# Designing an antibody against a carrier domain

The surface covered by this antibody Fv runs along a helix of the target, around a loop and onto nearby acidic residues. The target is a carrier domain-containing protein from Candidatus Chisholmbacteria. All structures and binding effects here were computed, not measured, and may be mistaken.

Target sequence: MNPADNQGNQLNQELKIKSILSDHLGIAVQDLTPNADLREDLNAEELEIADLLMKLEKELAIRISREDAKRIKTVGDILEYFQD

Starting antibody: VH: QVQLTESGPGLVAPSQSLSITCTVSGFSLTKYGVHWVRQPPGKGLEWLVVIWVLGTINYNSALKSRLSISKDNSKSQVFLKMNSLQTDDTAMYYCARGMRMDYWGQGTTLTVSS VL: DIELTQSPATLSVTPGDSVSLSCRASQSVVFLLHWYQQKSHESPRLLIKYTDILESGIPSRFSGSGSGTDFTLSINSVETEDFGMYFCQQSIVNPYTFGGGTKLEIK

Folding the sequences together gives this model.
């Protein structure tokens, strides 16, 4: 895989993740910055975050353990976990 | 049950302003953005504007100078205003929920005619 | 602005035929392309989101495919309730433009 293909795959995955976040939270994609805290900046409730993570698991076919889910705080945390 | 309902003036003279309201139920404006889309008679869909949960607004740039949008979360209402109406603004006006516009209102007709 | 060109403008078919409707973007929309159905005197209804994900409640005879600039809505064995207008829309960049539509009509 050449560097251009790898960069494109990462961008596509980020767009997919942000689209799912925007769909679930009603937040403009431009506000989904890596430092945005799901609870304090984006006003997500615990049930919404749990449902969001379940949707991400399903759509991306990537499992997240309950222990790792507890460590998710920001949009950047989601991007880092689900892009790999 | 998710529902969106548009209400507006029906008939307006040229150069006046449009004010239309989208009233929503079955979901909260604190959880979903709302779009406005119009459709001239016998024509396609034209995206106008969205207001997102935290208040960010994205406008159709061609119409930005004439559009304003706001919302009242406690009343479950989104408000669209369009200034300087012309006859080619005659259309059905819809509001729709969310990034993917998964629910639409029935629309309200605006006729701009002298 | 991203222009979405739908073709053909009109498609005349007999129930039971299988059809494909094209949507071409003037620049890449990656996979952020959605399809709506609008029957006469009705509001649009979301059919397919993100290129190929079927919206809940939509019959499995509908499917989507494509990437980048070229996208297709396919209907296997058209039924009488499927006649109407079909629109594509992109959500990658503002303004979130619609295509011009394809009319699916009975032959």
């Amino acid at each position: 895989m050449n560097p251009a293909d790898n960069q494109g795959n990462q961008l596509n995955q980020e767009l997919k993740i942000k689209s799912i976040l925007s769909d679930h939270l009603g937040i403009a994609v431009q506000d989904l910055t890596p430092n945005a805290d799901l609870r304090e900046d984006l006003n997500a409730e615990e049930l919404e975050i749990a449902d969001l993570l379940m949707k991400l698991e399903k759509e991306l076919a990537i499992r997240i353990s309950r222990e790792d889910a507890k460590r998710i705080k920001t949009v950047g945390d989601i991007l880092e976990y689900f892009q790999d | 049950q998710v529902q969106l309902t548009e209400s507006g003036p029906g008939l307006v003279a040229p150069s006046q302003s449009l004010s239309i309201t989208c009233t929503v139920s079955g979901f909260s404006l604190t959880k979903y953005g709302v779009h406005w889309v119009r459709q001239p008679p016998g024509k396609g869909l034209e995206w106008l504007v969205v207001i997102w949960v935290l208040g960010t607004i994205n406008y159709n740039s061609a119409l930005k100078s004439r559009l304003s949008i706001s919302k009242d979360n406690s009343k479950s209402q989104v408000f669209l205003k369009m200034n300087s109406l012309q006859t080619d603004d005659t259309a059905m006006y819809y509001c729709a929920r969310g990034m993917r516009m998964d629910y639409w209102g029935q629309g309200t007709t605006l006729t701009v005619s002298s | 602005d991203i222009e979405l060109t739908q073709s053909p403008a009109t498609l005349s078919v007999t129930p039971g035929d299988s059809v494909s409707l094209s949507c071409r973007a003037s620049q890449s929309v990656v996979f952020l392309l959605h399809w709506y159905q609008q029957k006469s005197h009705e509001s649009p209804r979301l059919l397919i989101k993100y290129t190929d994900i079927l919206e809940s409640g939509i019959p499995s005879r509908f499917s989507g495919s494509g990437s980048g600039t070229d996208f297709t809505l396919s209907i296997n064995s058209v039924e009488t309730e499927d006649f109407g207008m079909y629109f594509c829309q992109q959500s990658i960049v503002n303004p979130y433009t619609f295509g011009g539509g394809t009319k699916l009509e009975i032959k």

Residues are numbered sequentially along each chain, not by an antibody convention. Initially, the heavy-chain CDR-H2 loop covered target Gly26 to Asp31, while the light chain met target Asn12 to Asp23. Each variant was made from and compared with the baseline, the best design up to that point.

## Heavy-chain Lys31Phe and light-chain Tyr50His

Lys31Phe in CDR-H1 with Tyr50His in CDR-L2 was strongly disfavored by the calculation. Lys31 had formed a salt bridge with target Glu48, and Tyr50 a hydrogen bond with target Asp23. Phenylalanine cannot form that bridge, but the variant could not be placed reliably, leaving the cause uncertain.

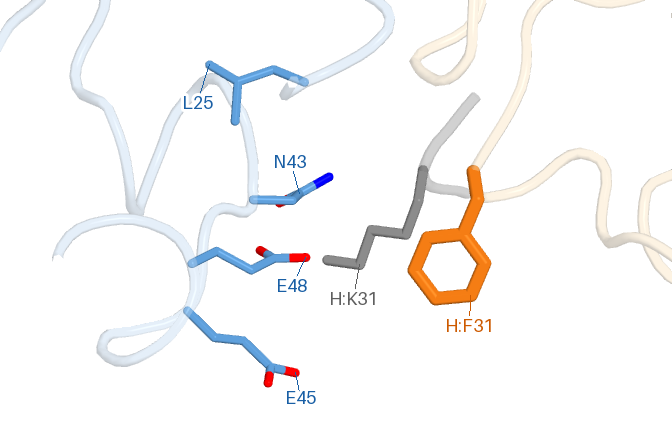
Heavy-chain Lys31Phe near target Asn43, Glu45 and Glu48, with the old side chain gray, the new one orange and target residues blue. Each close-up shows one of several predicted models, with close polar atoms joined by dashes; the text follows the consensus of the predictions, so the two can differ.

## Heavy-chain Arg100Thr and light-chain Val29Gly

Combining Arg100Thr in CDR-H3 with Val29Gly in CDR-L1 gave an expected stronger binder, which became the baseline. Arginine's salt bridge to target Asp23 gave way to hydrogen bonds from threonine and the backbone at heavy-chain positions 99 and 100. Gly29 only grazed target Asn12, while light-chain Val30 lost its packing and Tyr50 its bond to Asp23. A shorter residue may let CDR-H3 settle closer, though neither mutation was tested alone.

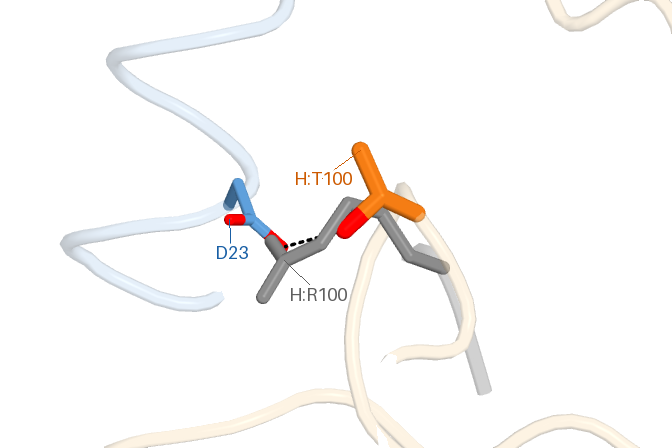
Heavy-chain Arg100Thr beside target Asp23.

## Heavy-chain Trp52Ile and light-chain Leu32Ile

With Trp52Ile in CDR-H2 and Leu32Ile in CDR-L1, a much weaker binder was expected. Trp52 had lain against target Gly26, Ile27 and Ala28, and Leu32 against target Leu15, Lys16 and Ser19. No dependable binding arrangement emerged. Losing the broad ring, or moving leucine's branch nearer the backbone, could have spoiled the fit.

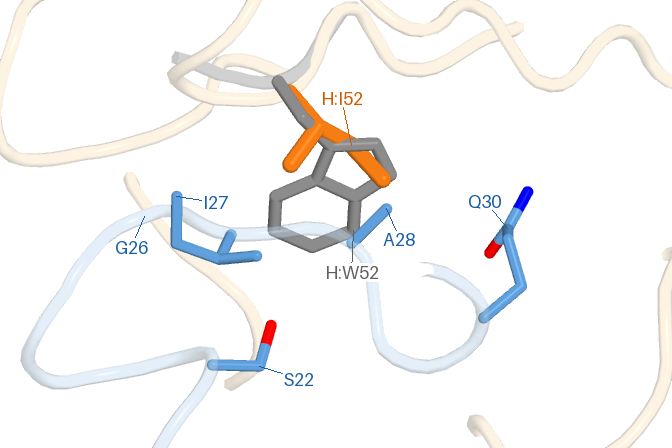
Heavy-chain Trp52Ile, overlaid on the earlier complex, near target Gly26, Ile27 and Ala28.

## Heavy-chain Met99Ala and light-chain Ser91Glu

Met99Ala in CDR-H3 and Ser91Glu in CDR-L3 left predicted binding about unchanged, and neither was kept. Alanine preserved the backbone hydrogen bond to target Asp23 and rested against it and Ser22. Glu91 hydrogen-bonded to target Ser19, which serine had only brushed. Methionine's length may be dispensable, unless the two effects cancelled.

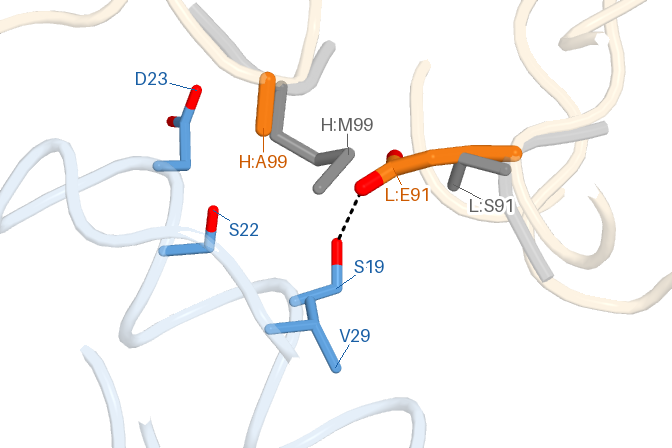
Heavy-chain Met99Ala and light-chain Ser91Glu near target Ser19, Ser22 and Asp23.

## Heavy-chain Trp52Phe and light-chain Lys49Thr

The calculation disfavored Trp52Phe paired with the framework mutation Lys49Thr. The antibody sat differently, with Phe52 against target Ser22, Asp23 and Gly26 instead of Gly26 to Ala28. Thr49 gave up lysine's salt bridge to target Glu59, along with its unfavorable closeness to target Lys55. Either the smaller ring or the lost bridge could have caused the shift.

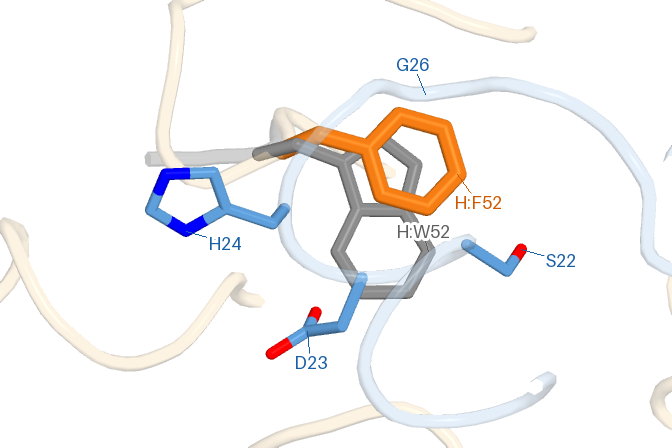
Heavy-chain Trp52Phe near target Ser22, Asp23 and Gly26, with the old binder overlaid on the new arrangement.

## Light-chain Val93Glu and Asn94Thr

Two CDR-L3 mutations, Val93Glu and Asn94Thr, were favored by the calculation and entered the baseline. Neither position touched the target consistently before or after, so contacts do not explain the gain. An effect on loop shape is one possibility.

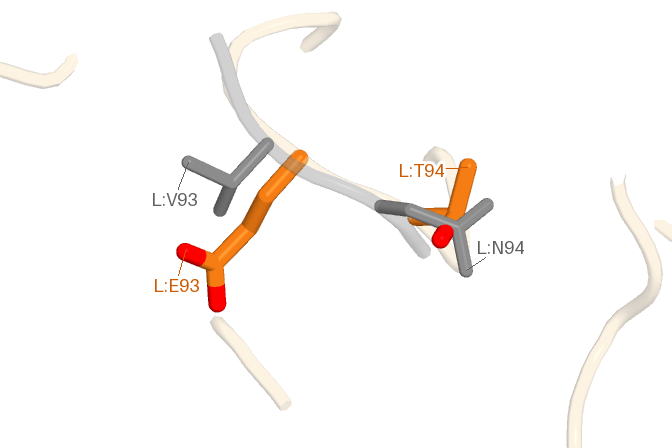
Light-chain Val93Glu and Asn94Thr, with no target residue near enough to show.

## Heavy-chain Leu54Arg

Leu54Arg in CDR-H2 was expected to be a weaker binder. Leucine had rested on target Ile27. Arginine kept that contact, reached target Leu42 and hydrogen-bonded to the backbone of target Asp41. Those additions may not have repaid the cost of drawing a charged group out of water beside hydrophobic residues.

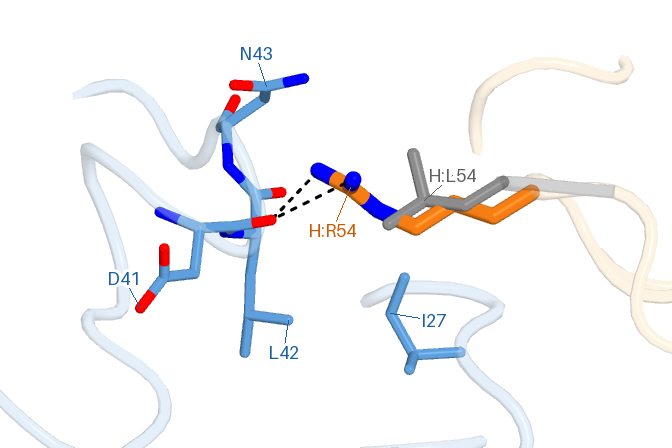
Heavy-chain Leu54Arg among target Ile27, Asp41, Leu42 and Asn43.

## Light-chain Tyr96Pro

Tyr96Pro in CDR-L3 was disfavored by the calculation. Neither residue had a lasting target contact, yet light-chain Leu32 and Tyr50 lost their packing and hydrogen bond, respectively, with target Ser19. Tyrosine may have supported the surrounding loops in a way that small, rigid proline could not.

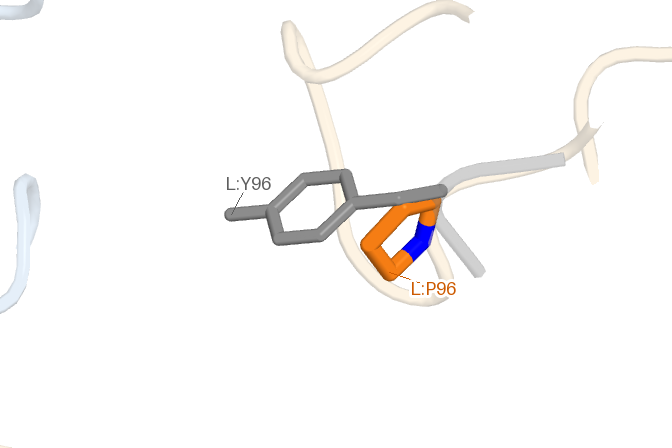
Light-chain Tyr96Pro, with no target residue near enough to show.

## Heavy-chain Trp52Pro and Met99Tyr

A far weaker binder was expected from Trp52Pro with Met99Tyr, and the model found no trustworthy placement. Proline removed the ring that had covered the target loop, while tyrosine added bulk where methionine had met target Ser22 and Asp23. Either could have disrupted the interface.

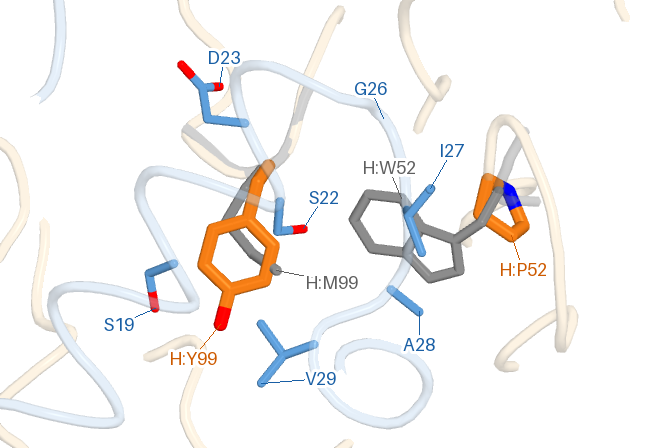
Heavy-chain Trp52Pro and Met99Tyr near target Ser22, Asp23 and Gly26 to Ala28.

## Light-chain Phe31Met and Ser91Arg

The calculation disfavored Phe31Met in CDR-L1 together with Ser91Arg. Phenylalanine had covered target Asn12, Leu15 and Lys16, whereas methionine merely skimmed Asn12, and Arg91 found no stable partner. Heavy-chain Met99 gained packing, but heavy-chain Val53 left target Ile27 and light-chain Tyr50 lost its bond to target Ser19. A flat ring plausibly suits this helix face better than a flexible chain.

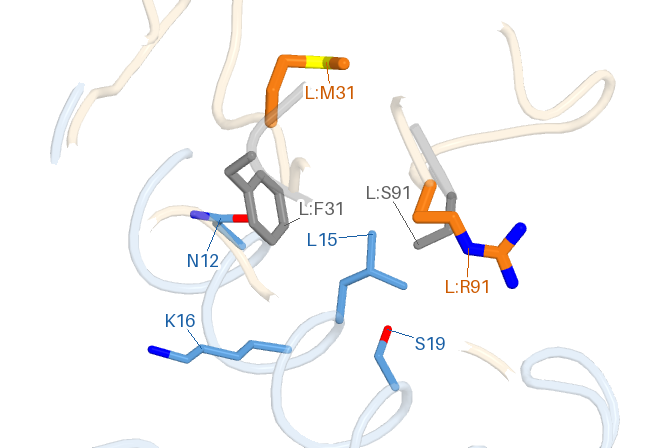
Light-chain Phe31Met and Ser91Arg near target Asn12, Leu15, Lys16 and Ser19.

## Heavy-chain Lys31Phe and Met99Lys

Lys31Phe, now with Met99Lys, was expected to be a much weaker binder. Phe31 still touched target Glu48, but without the salt bridge or the backbone hydrogen bond to target Gly26. Lys99 spread onto target Ser19 and Val29 while losing the backbone bond to Asp23. Extra packing apparently could not replace these polar links.

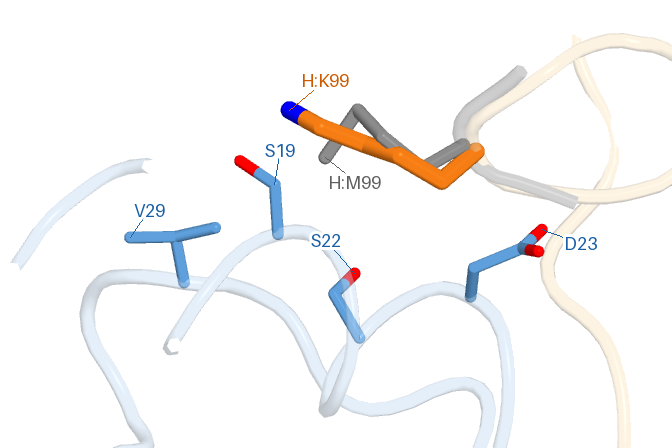
Heavy-chain Met99Lys near target Ser19, Ser22, Asp23 and Val29.

## Light-chain Phe31Tyr and Leu32Tyr

Phe31Tyr with Leu32Tyr was heavily disfavored by the calculation. Tyr31 retained only target Lys16, although Tyr32 kept leucine's packing and added hydrogen bonds to the backbone of target Leu15 and Lys16. Heavy-chain Trp52 lost contact with target Gly26, and heavy-chain Thr100 a hydrogen bond to target Asp23. The added bulk may have nudged the antibody out of position.

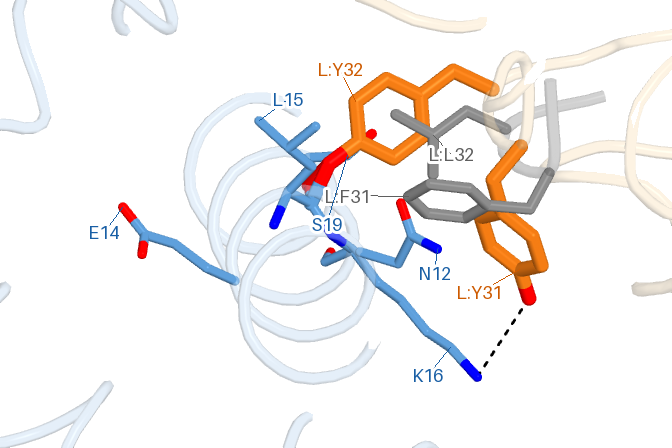
Light-chain Phe31Tyr and Leu32Tyr near target Asn12, Leu15, Lys16 and Ser19.

## Heavy-chain Gly33Arg and light-chain Leu32Ile

Gly33Arg in CDR-H1 with Leu32Ile gave an expected far weaker binder, with no reliable position on the target. Glycine had lightly touched target Gly26, possibly leaving little room for arginine. Both Leu32Ile variants had now fared badly, but each carried another suspect mutation.

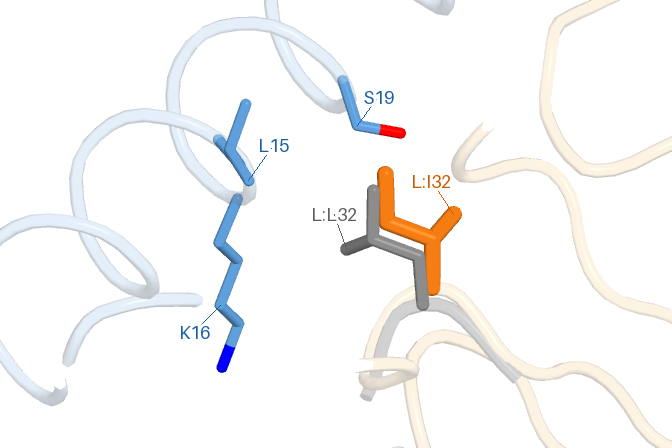
Light-chain Leu32Ile, overlaid on the earlier complex, near target Leu15, Lys16 and Ser19.

## Light-chain Tyr50Arg

Tyr50Arg was expected to be a stronger binder and became the baseline. Tyrosine had contacted target Lys16, Ser19 and Ile20, hydrogen-bonding to Ser19. Arginine kept the Ile20 packing and formed salt bridges with both target Asp23 and Glu59, while light-chain Lys49 no longer sat close to target Lys55. One positive group serving two carboxylates probably explains the gain.

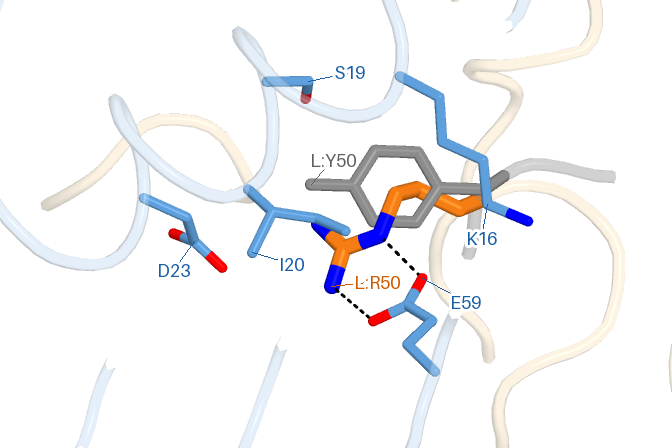
Light-chain Tyr50Arg near target Ile20, Asp23 and Glu59.

## Heavy-chain Leu54Arg on the updated baseline

In this background, Leu54Arg was strongly disfavored by the calculation. Arginine touched only target Ile27, as leucine had, and light-chain Ile92 lost contact with target Leu15. Again, the likely problem was a charge with no salt bridge to compensate for it.

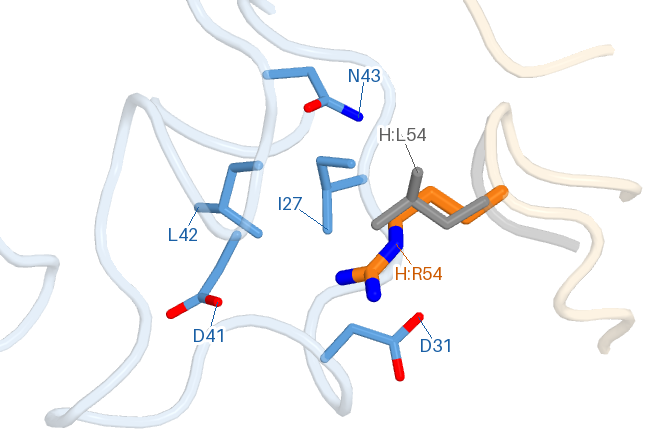
Heavy-chain Leu54Arg near target Ile27, Asp31 and Asp41.

## What this target wants from a binder

The best design carried heavy-chain Arg100Thr and light-chain Val29Gly, Tyr50Arg, Val93Glu and Asn94Thr. It was expected to be a much stronger binder than the start, and its interface was modelled with confidence.

Final antibody: VH: QVQLTESGPGLVAPSQSLSITCTVSGFSLTKYGVHWVRQPPGKGLEWLVVIWVLGTINYNSALKSRLSISKDNSKSQVFLKMNSLQTDDTAMYYCARGMTMDYWGQGTTLTVSS VL: DIELTQSPATLSVTPGDSVSLSCRASQSGVFLLHWYQQKSHESPRLLIKRTDILESGIPSRFSGSGSGTDFTLSINSVETEDFGMYFCQQSIETPYTFGGGTKLEIK

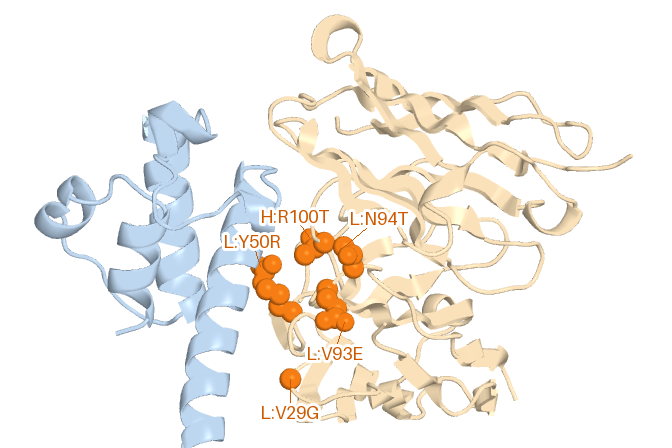
The final complex, with the target pale blue, the antibody pale orange and mutated side chains as orange spheres.

The predictions favored positive charge where it met a carboxylate: light-chain Arg50 at target Asp23 and Glu59, and heavy-chain Lys31 at target Glu48. Asp23 also accepted a hydrogen bond from the short, polar heavy-chain Thr100.

Elsewhere, they favored well-fitted hydrophobic side chains. Heavy-chain Trp52 and Leu54 covered the target loop around Ile27, alongside the untested Val53, while light-chain Phe31 and Leu32 covered the helix around target Leu15. Light-chain Glu93 and Thr94 were favored together without direct contact.

The clearest mutations to avoid, by these predictions, were heavy-chain Leu54Arg and light-chain Tyr96Pro, each tested alone. Paired mutations also argued, less conclusively, against shrinking heavy-chain Trp52, removing the charge of heavy-chain Lys31, crowding heavy-chain positions 33 and 99, or reshaping light-chain Phe31 and Leu32.